The binder covers a mostly helical surface of a ParB/Sulfiredoxin domain-containing protein from Thermococci, where hydrophobic side chains lie among charged ones beside a stretch of strand.

Target sequence: MIRIISREEAFKRAEKIKRENELLYGIPFEIVHKYIRISDIIPTQRELDRRKLEIVIEKTIHGYDAPVIVLEYEGKYYLLDGHHRVYARYVLKLNFVEALVLRPLKPVKIKIEESVSKQGIRKIEDLTIK

The starting minibinder, 81 residues long, meets this surface mainly with its first helix: QKISREEFERLSRLIEAYLFIYYKSELPERKKDPNFSADEFIEENKRRAKEYLEEKGLNKYGIKEEYYDEKFIRKLMKKYQ

Predicted starting complex, target first:
Amino acid sequence: MIRIISREEAFKRAEKIKRENELLYGIPFEIVHKYIRISDIIPTQRELDRRKLEIVIEKTIHGYDAPVIVLEYEGKYYLLDGHHRVYARYVLKLNFVEALVLRPLKPVKIKIEESVSKQGIRKIEDLTIK
Amino acid sequence: QKISREEFERLSRLIEAYLFIYYKSELPERKKDPNFSADEFIEENKRRAKEYLEEKGLNKYGIKEEYYDEKFIRKLMKKYQ
């Protein structure tokens, strides 16, 4: 079953991810709710499901409003949740996406850049559809 | 049956998006074939695009098949290669 989360579920996921990162790194994080430019988003997984993407595209054109979740780290936005949502907006030629931005409030070392580099992905348009 | 300009534009954007993701998902796999033929791929995909639009119910809105002819498909292939 393809799962399409609600706006409420997206906010709950962001709070869960925030608390998980606070536990993992021992520092406080905050969530900043804003629109960000899709070209500034670095994906953290390579593949998209075509059937799910078709559903999300149709829902997006009809007002689907679940924000994506990104990590702001060293001046970059890393996508933590919502790859189909971001890509759907990209394909529909939209430039911005509503985001819940997870931001560390103290200096911290996070290995997300190394992980993303190993996958060879750099931008949303690099994702593959299977 | 006639639809509003706004609804037609929305459906056109949806069709274009669906054709884009279809070709982006299929083209890389098909190019791995040493016998790949762009002309054969285009003809096959004209049939698949028609089936795809019928599956989504989009053909019932009066959108003509000529909209997805060879010229349109080649434009999409160039834009997203």

All structures and binding effects here come from computation, not experiment. Each round mutates the parent, the best binder so far. Residues are the binder's unless marked as the target's.

Round 1 changes Y to I at position 18 and K to R at position 24. Y18 touches target E54 and I57; K24 touches target Y87, E125 and I129. Relative to the parent, would this be expected to raise or lower binding?

Prediction: Lower it, most likely. R24 adds a hydrogen bond to target Y87, but I18 loses target I57 and a hydrogen bond to the target E54 backbone. The losses may outweigh the gain, though neither mutation is tested alone.

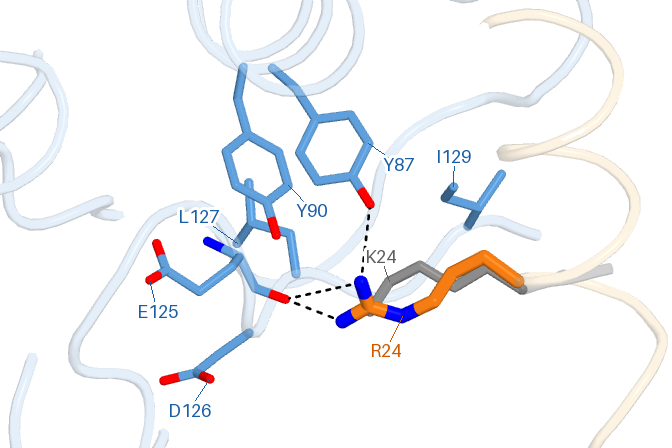
K to R at position 24 near target Y87, E125 and I129, with the old side chain gray, the new one orange and target residues blue. The close-ups each come from a single predicted structure, whose polar contacts are dashed; some don't hold up in repeat predictions, and the text doesn't count them.

Round 2 changes R to T at position 10, where arginine rests against target I61. Does this variant bind less well than the parent?

Prediction: Yes, less well. The binder can no longer be placed reliably. Threonine is probably too short to cover target I61 as arginine's long stem does.

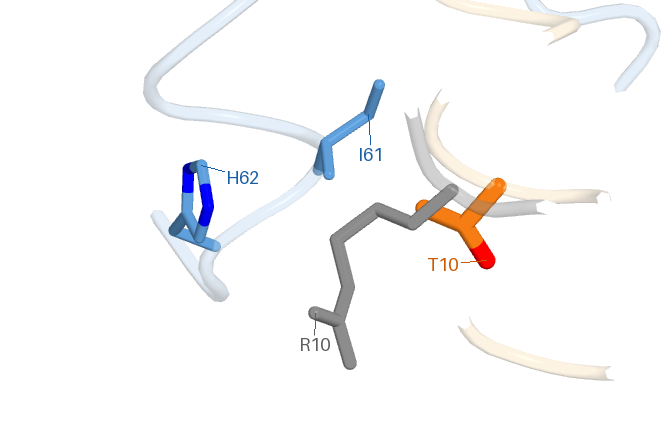
R to T at position 10, beside target I61 and H62.

Round 3 changes E to W at position 16 and S to V at position 25. E16 grazes target K93, while S25 hydrogen-bonds to target R50 and touches target I129. Is binding more or less avid than the parent's?

Prediction: Far less avid, with no dependable binding geometry. Valine lacks serine's hydroxyl and tryptophan adds bulk; either could be responsible.

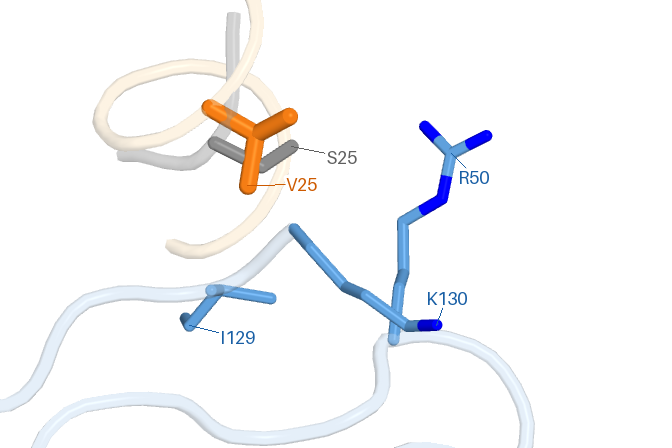
S to V at position 25, near target R50, I129 and K130.

Round 4 changes E to K at position 29, a first-helix site without a stable target contact. Which binds more tightly, variant or parent?

Prediction: The variant, by far, and it becomes the parent. K29 only brushes target K130. Elsewhere, R13 gains target L92 and K93, and L14 gains target I61, while Y18 and S25 lose hydrogen bonds. The lysine's own contact does not explain the gain; the charge reversal may change how the helix settles.

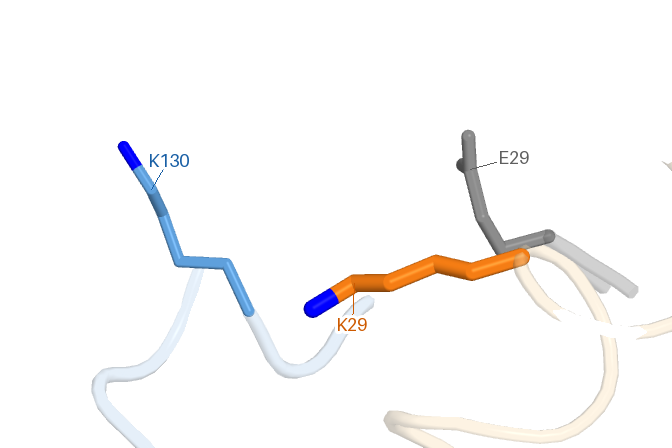
E to K at position 29, beside target K130.

Round 5 changes R to M at position 10, L to M at position 14 and I to D at position 21. R10 meets target I61, L14 spans target I57, E58 and I61, and I21 nestles among target L53, I57, V91 and I129. Should binding rise or fall?

Prediction: Fall sharply, most likely. No trustworthy complex emerges. Burying aspartate's charge among hydrophobic residues is a plausible cause, although the methionines may contribute.

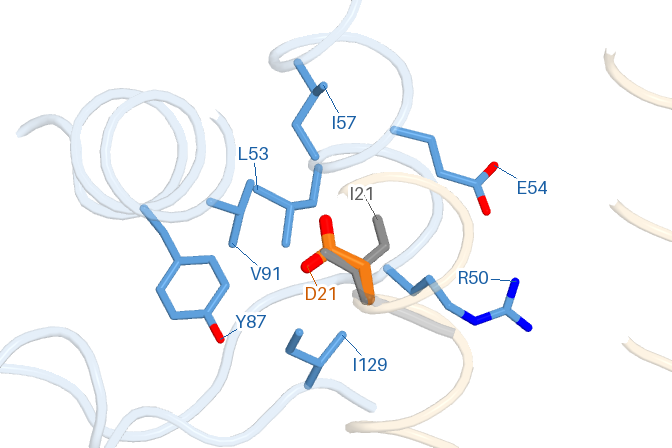
I to D at position 21, overlaid on the parent's pose among target L53, I57, V91 and I129.

Round 6 changes R to K at position 10, against target I61, and Y to V at position 23, which has no consistent partner. Does this variant bind less well than the parent?

Prediction: No, it binds better, and both mutations carry forward. K10 keeps the target I61 contact, V23 remains unengaged, and K24 now hydrogen-bonds to target Y87. Lysine seems to preserve the useful long stem, but the credit cannot be divided.

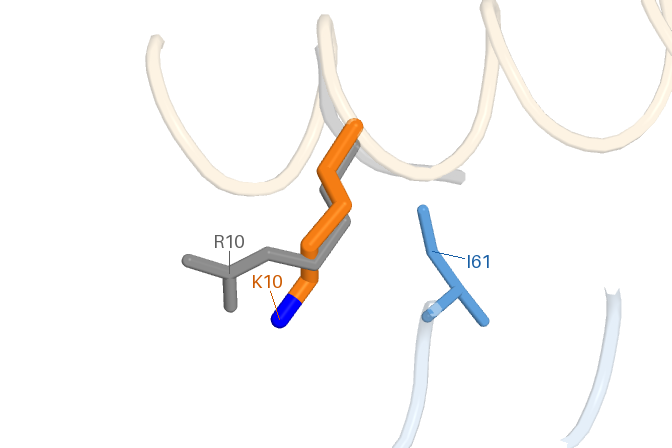
R to K at position 10, beside target I61.

Round 7 changes A to S at position 17, I to V at position 21 and E to K at position 26. A17 touches target I57 and V91, I21 reaches from target R50 to I57 and I129, and E26 skims target R50. Does the variant bind more or less avidly?

Prediction: Less avidly. S17 loses target V91, V21 retains only target L53 and I129, and K26 puts positive charge near target R50. Thinner packing and repulsion may both count.

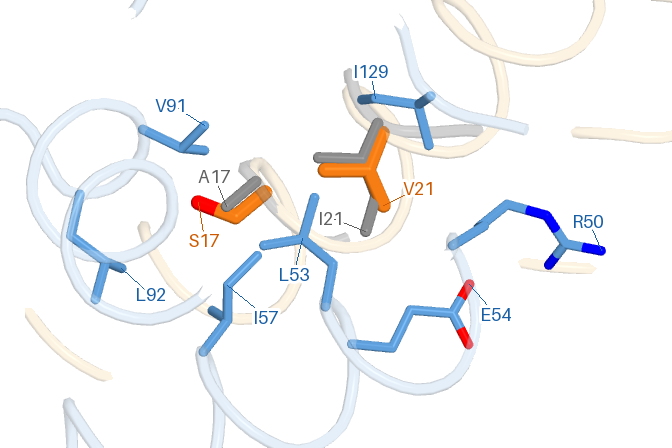
I to V at position 21 and A to S at position 17, facing target L53, I57, V91 and I129.

Round 8 changes L to D at position 14 and K to H at position 56. L14 lies over target I57, E58 and I61; K56, on the second helix, forms a salt bridge with target E58. Which binds more tightly, variant or parent?

Prediction: The parent, by a wide margin. The variant's placement is uncertain. Aspartate probably suits the isoleucines poorly, and mostly neutral histidine is unlikely to keep the salt bridge.

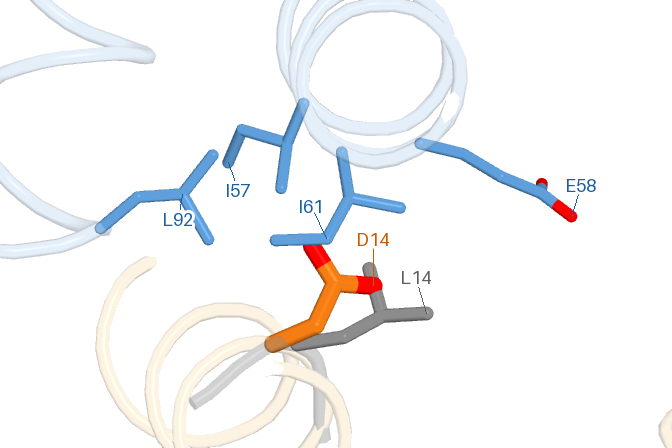
L to D at position 14, overlaid on the parent's pose near target I57, E58 and I61.

Round 9 changes F to D at position 20, where the ring leans on target V91. Would this be expected to raise or lower binding?

Prediction: Neither; binding likely stays about the same, and the parent is retained. D20 still touches target V91, suggesting that this contact does not need a large hydrophobic group.

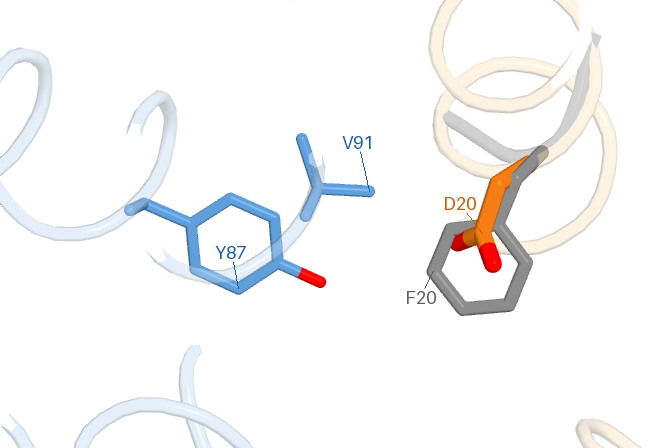
F to D at position 20, near target Y87 and V91.

Round 10 changes I to V at position 15, F to D at position 20 and N to E at position 59, in a loop. Only F20 has a steady partner, target V91. Does this variant bind less well than the parent?

Prediction: No, it binds better, and all three mutations are kept. D20 holds target V91, and E16 gains a salt bridge with target K93. Since D20 alone changes little, V15 or E59 presumably helps indirectly, as neither makes a lasting target contact.

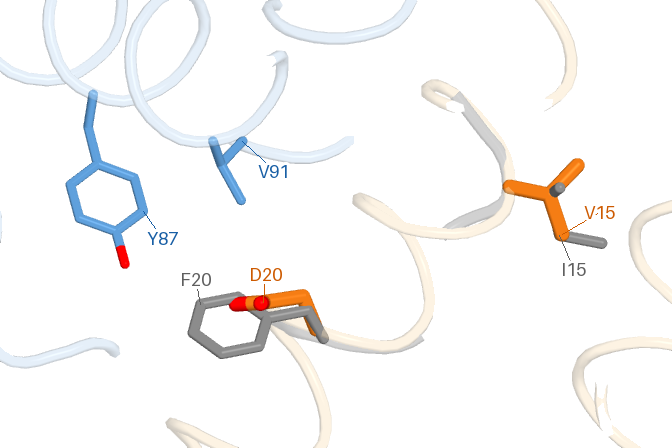
F to D at position 20 and I to V at position 15, with target Y87 and V91.

Round 11 changes K to D at position 10, R to D at position 13 and D to L at position 20. K10 touches target I61, R13 hydrogen-bonds to the target L92 backbone, and D20 meets target V91. Is binding more or less avid?

Prediction: Less avid. D10 still reaches target I61, D13 pairs with target K93 but loses target L92, and L20 hardly meets target V91. The new salt bridge apparently cannot offset the combined losses.

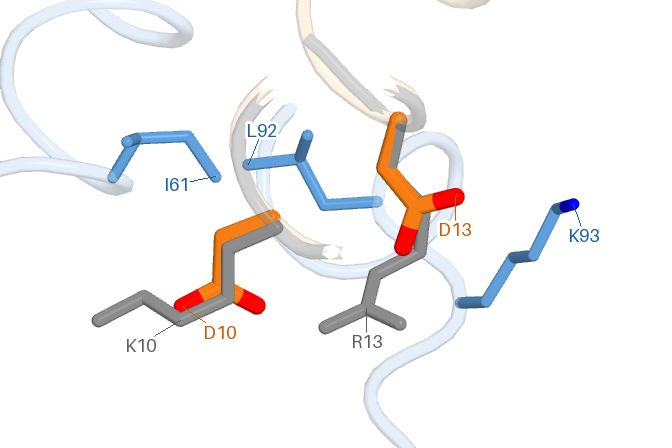
R to D at position 13 and K to D at position 10, near target I61, L92 and K93.

Round 12 changes R to N at position 13, I to M at position 21 and K to E at position 24. R13 contacts target L92 and K93, I21 fills the hydrophobic center, and K24 hydrogen-bonds to target Y87 and the target backbone at E125 and L127. Which binds more tightly, variant or parent?

Prediction: The parent, by far; the variant finds no convincing fit. Glutamate cannot donate lysine's hydrogen bonds, which may matter, though the other mutations could also hurt.

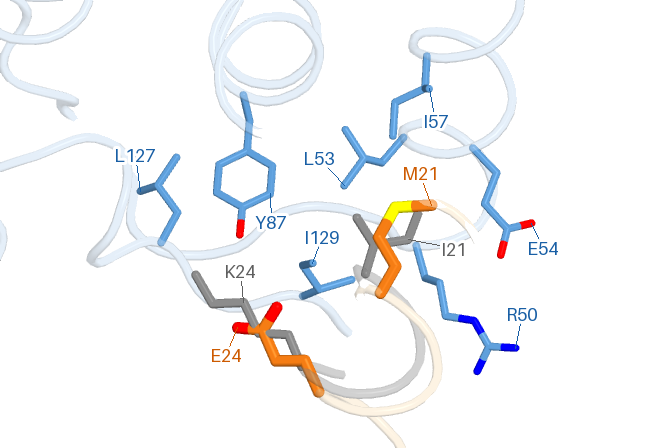
I to M at position 21 and K to E at position 24, near target L53, I57, Y87 and I129.

Round 13 changes K to F at position 10, Y to E at position 22 and S to Y at position 25. The old residues touch target I61, R50 and I129, respectively, with S25 hydrogen-bonding to the backbone. Should binding rise or fall?

Prediction: Fall steeply, most likely, leaving the new contacts unresolved. Tyrosine may be too large for serine's place against the strand, but its effect is not isolated.

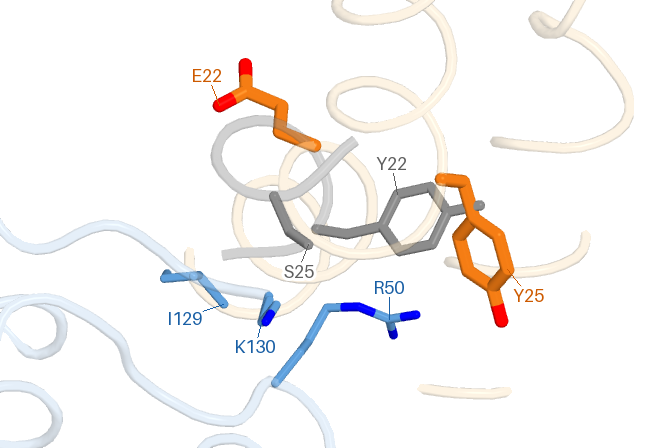
S to Y at position 25 and Y to E at position 22, overlaid on the parent's pose near target R50, I129 and K130.

Round 14 changes I to L at position 21, which contacts target R50, L53, E54, I57, V91 and I129. Does this variant bind less well than the parent?

Prediction: Yes, less well. L21 trades target V91 for target Y87 and keeps the rest. The two side chains are isomers, so shape appears to matter here beyond hydrophobicity.

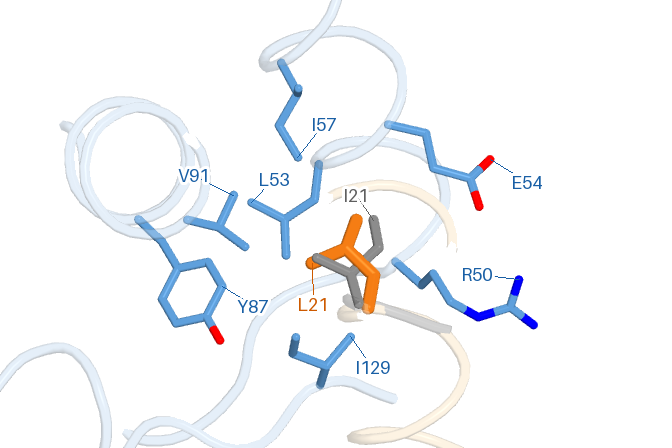
I to L at position 21, among target L53, I57, Y87, V91 and I129.

Round 15 changes K to L at position 10, R to I at position 13 and K to M at position 24. K10 covers target I61, while R13 hydrogen-bonds to target L92, and K24 to target Y87, E125 and L127. Is binding more or less avid?

Prediction: Much less avid, with no reliable docking. Losing three positive charges and their hydrogen-bond donors probably costs more than added hydrophobicity returns.

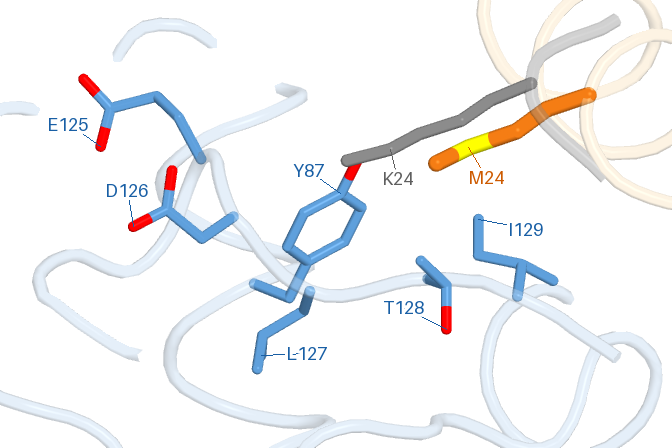
K to M at position 24, near target Y87, E125, L127 and I129.

Round 16 changes only L to D at position 14, which sits against target I57, E58 and I61. Which binds more tightly, variant or parent?

Prediction: The parent, by a large margin. The variant has no well-defined position on the target. This mutation is damaging even with K56 intact, probably because it removes hydrophobic packing and sets a negative charge beside target E58.

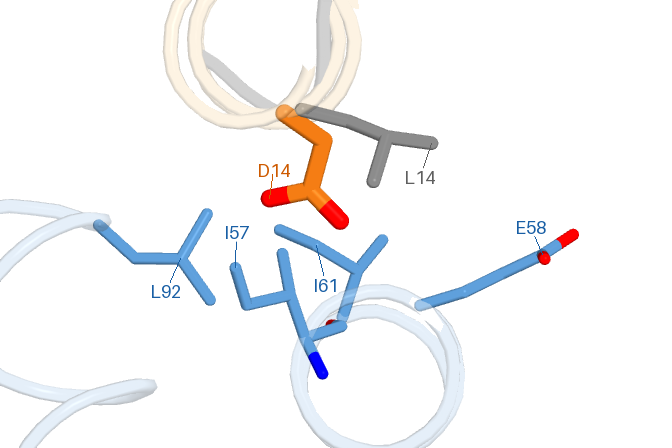
L to D at position 14, overlaid on the parent's pose beside target I57, E58, I61 and L92.

The best design comes from round 10 and is predicted to bind far better than the start. It carries K10, V15, D20, V23, K29 and E59: QKISREEFEKLSRLVEAYLDIYVKSELPKRKKDPNFSADEFIEENKRRAKEYLEEKGLEKYGIKEEYYDEKFIRKLMKKYQ

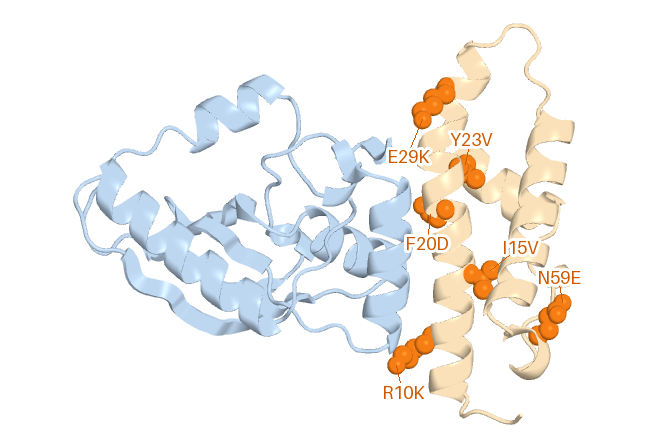
The final complex, with the target pale blue, the binder pale orange and side chains that differ from the start as orange spheres.

The predictions favor a helix with a closely fitted hydrophobic face: leucine at position 14 over target I57 and I61, and isoleucine at position 21 among target L53, I57, V91 and I129. Single mutations support both, along with a long side chain at position 10 and lysine over glutamate at position 29.

With less certainty, since the evidence comes from combined mutations, they favor small residues at A17 and S25, hydrogen-bond donors at R13 and K24 for the target backbone, and salt bridges from E16 and K56 to target K93 and E58. Position 20 accepts either phenylalanine or aspartate. The predictions argue against acidic residues at positions 14 and 21, reshaping I21, bulk at position 25, added positive charge beside target R50, and stripping the basic residues from positions 10, 13 and 24.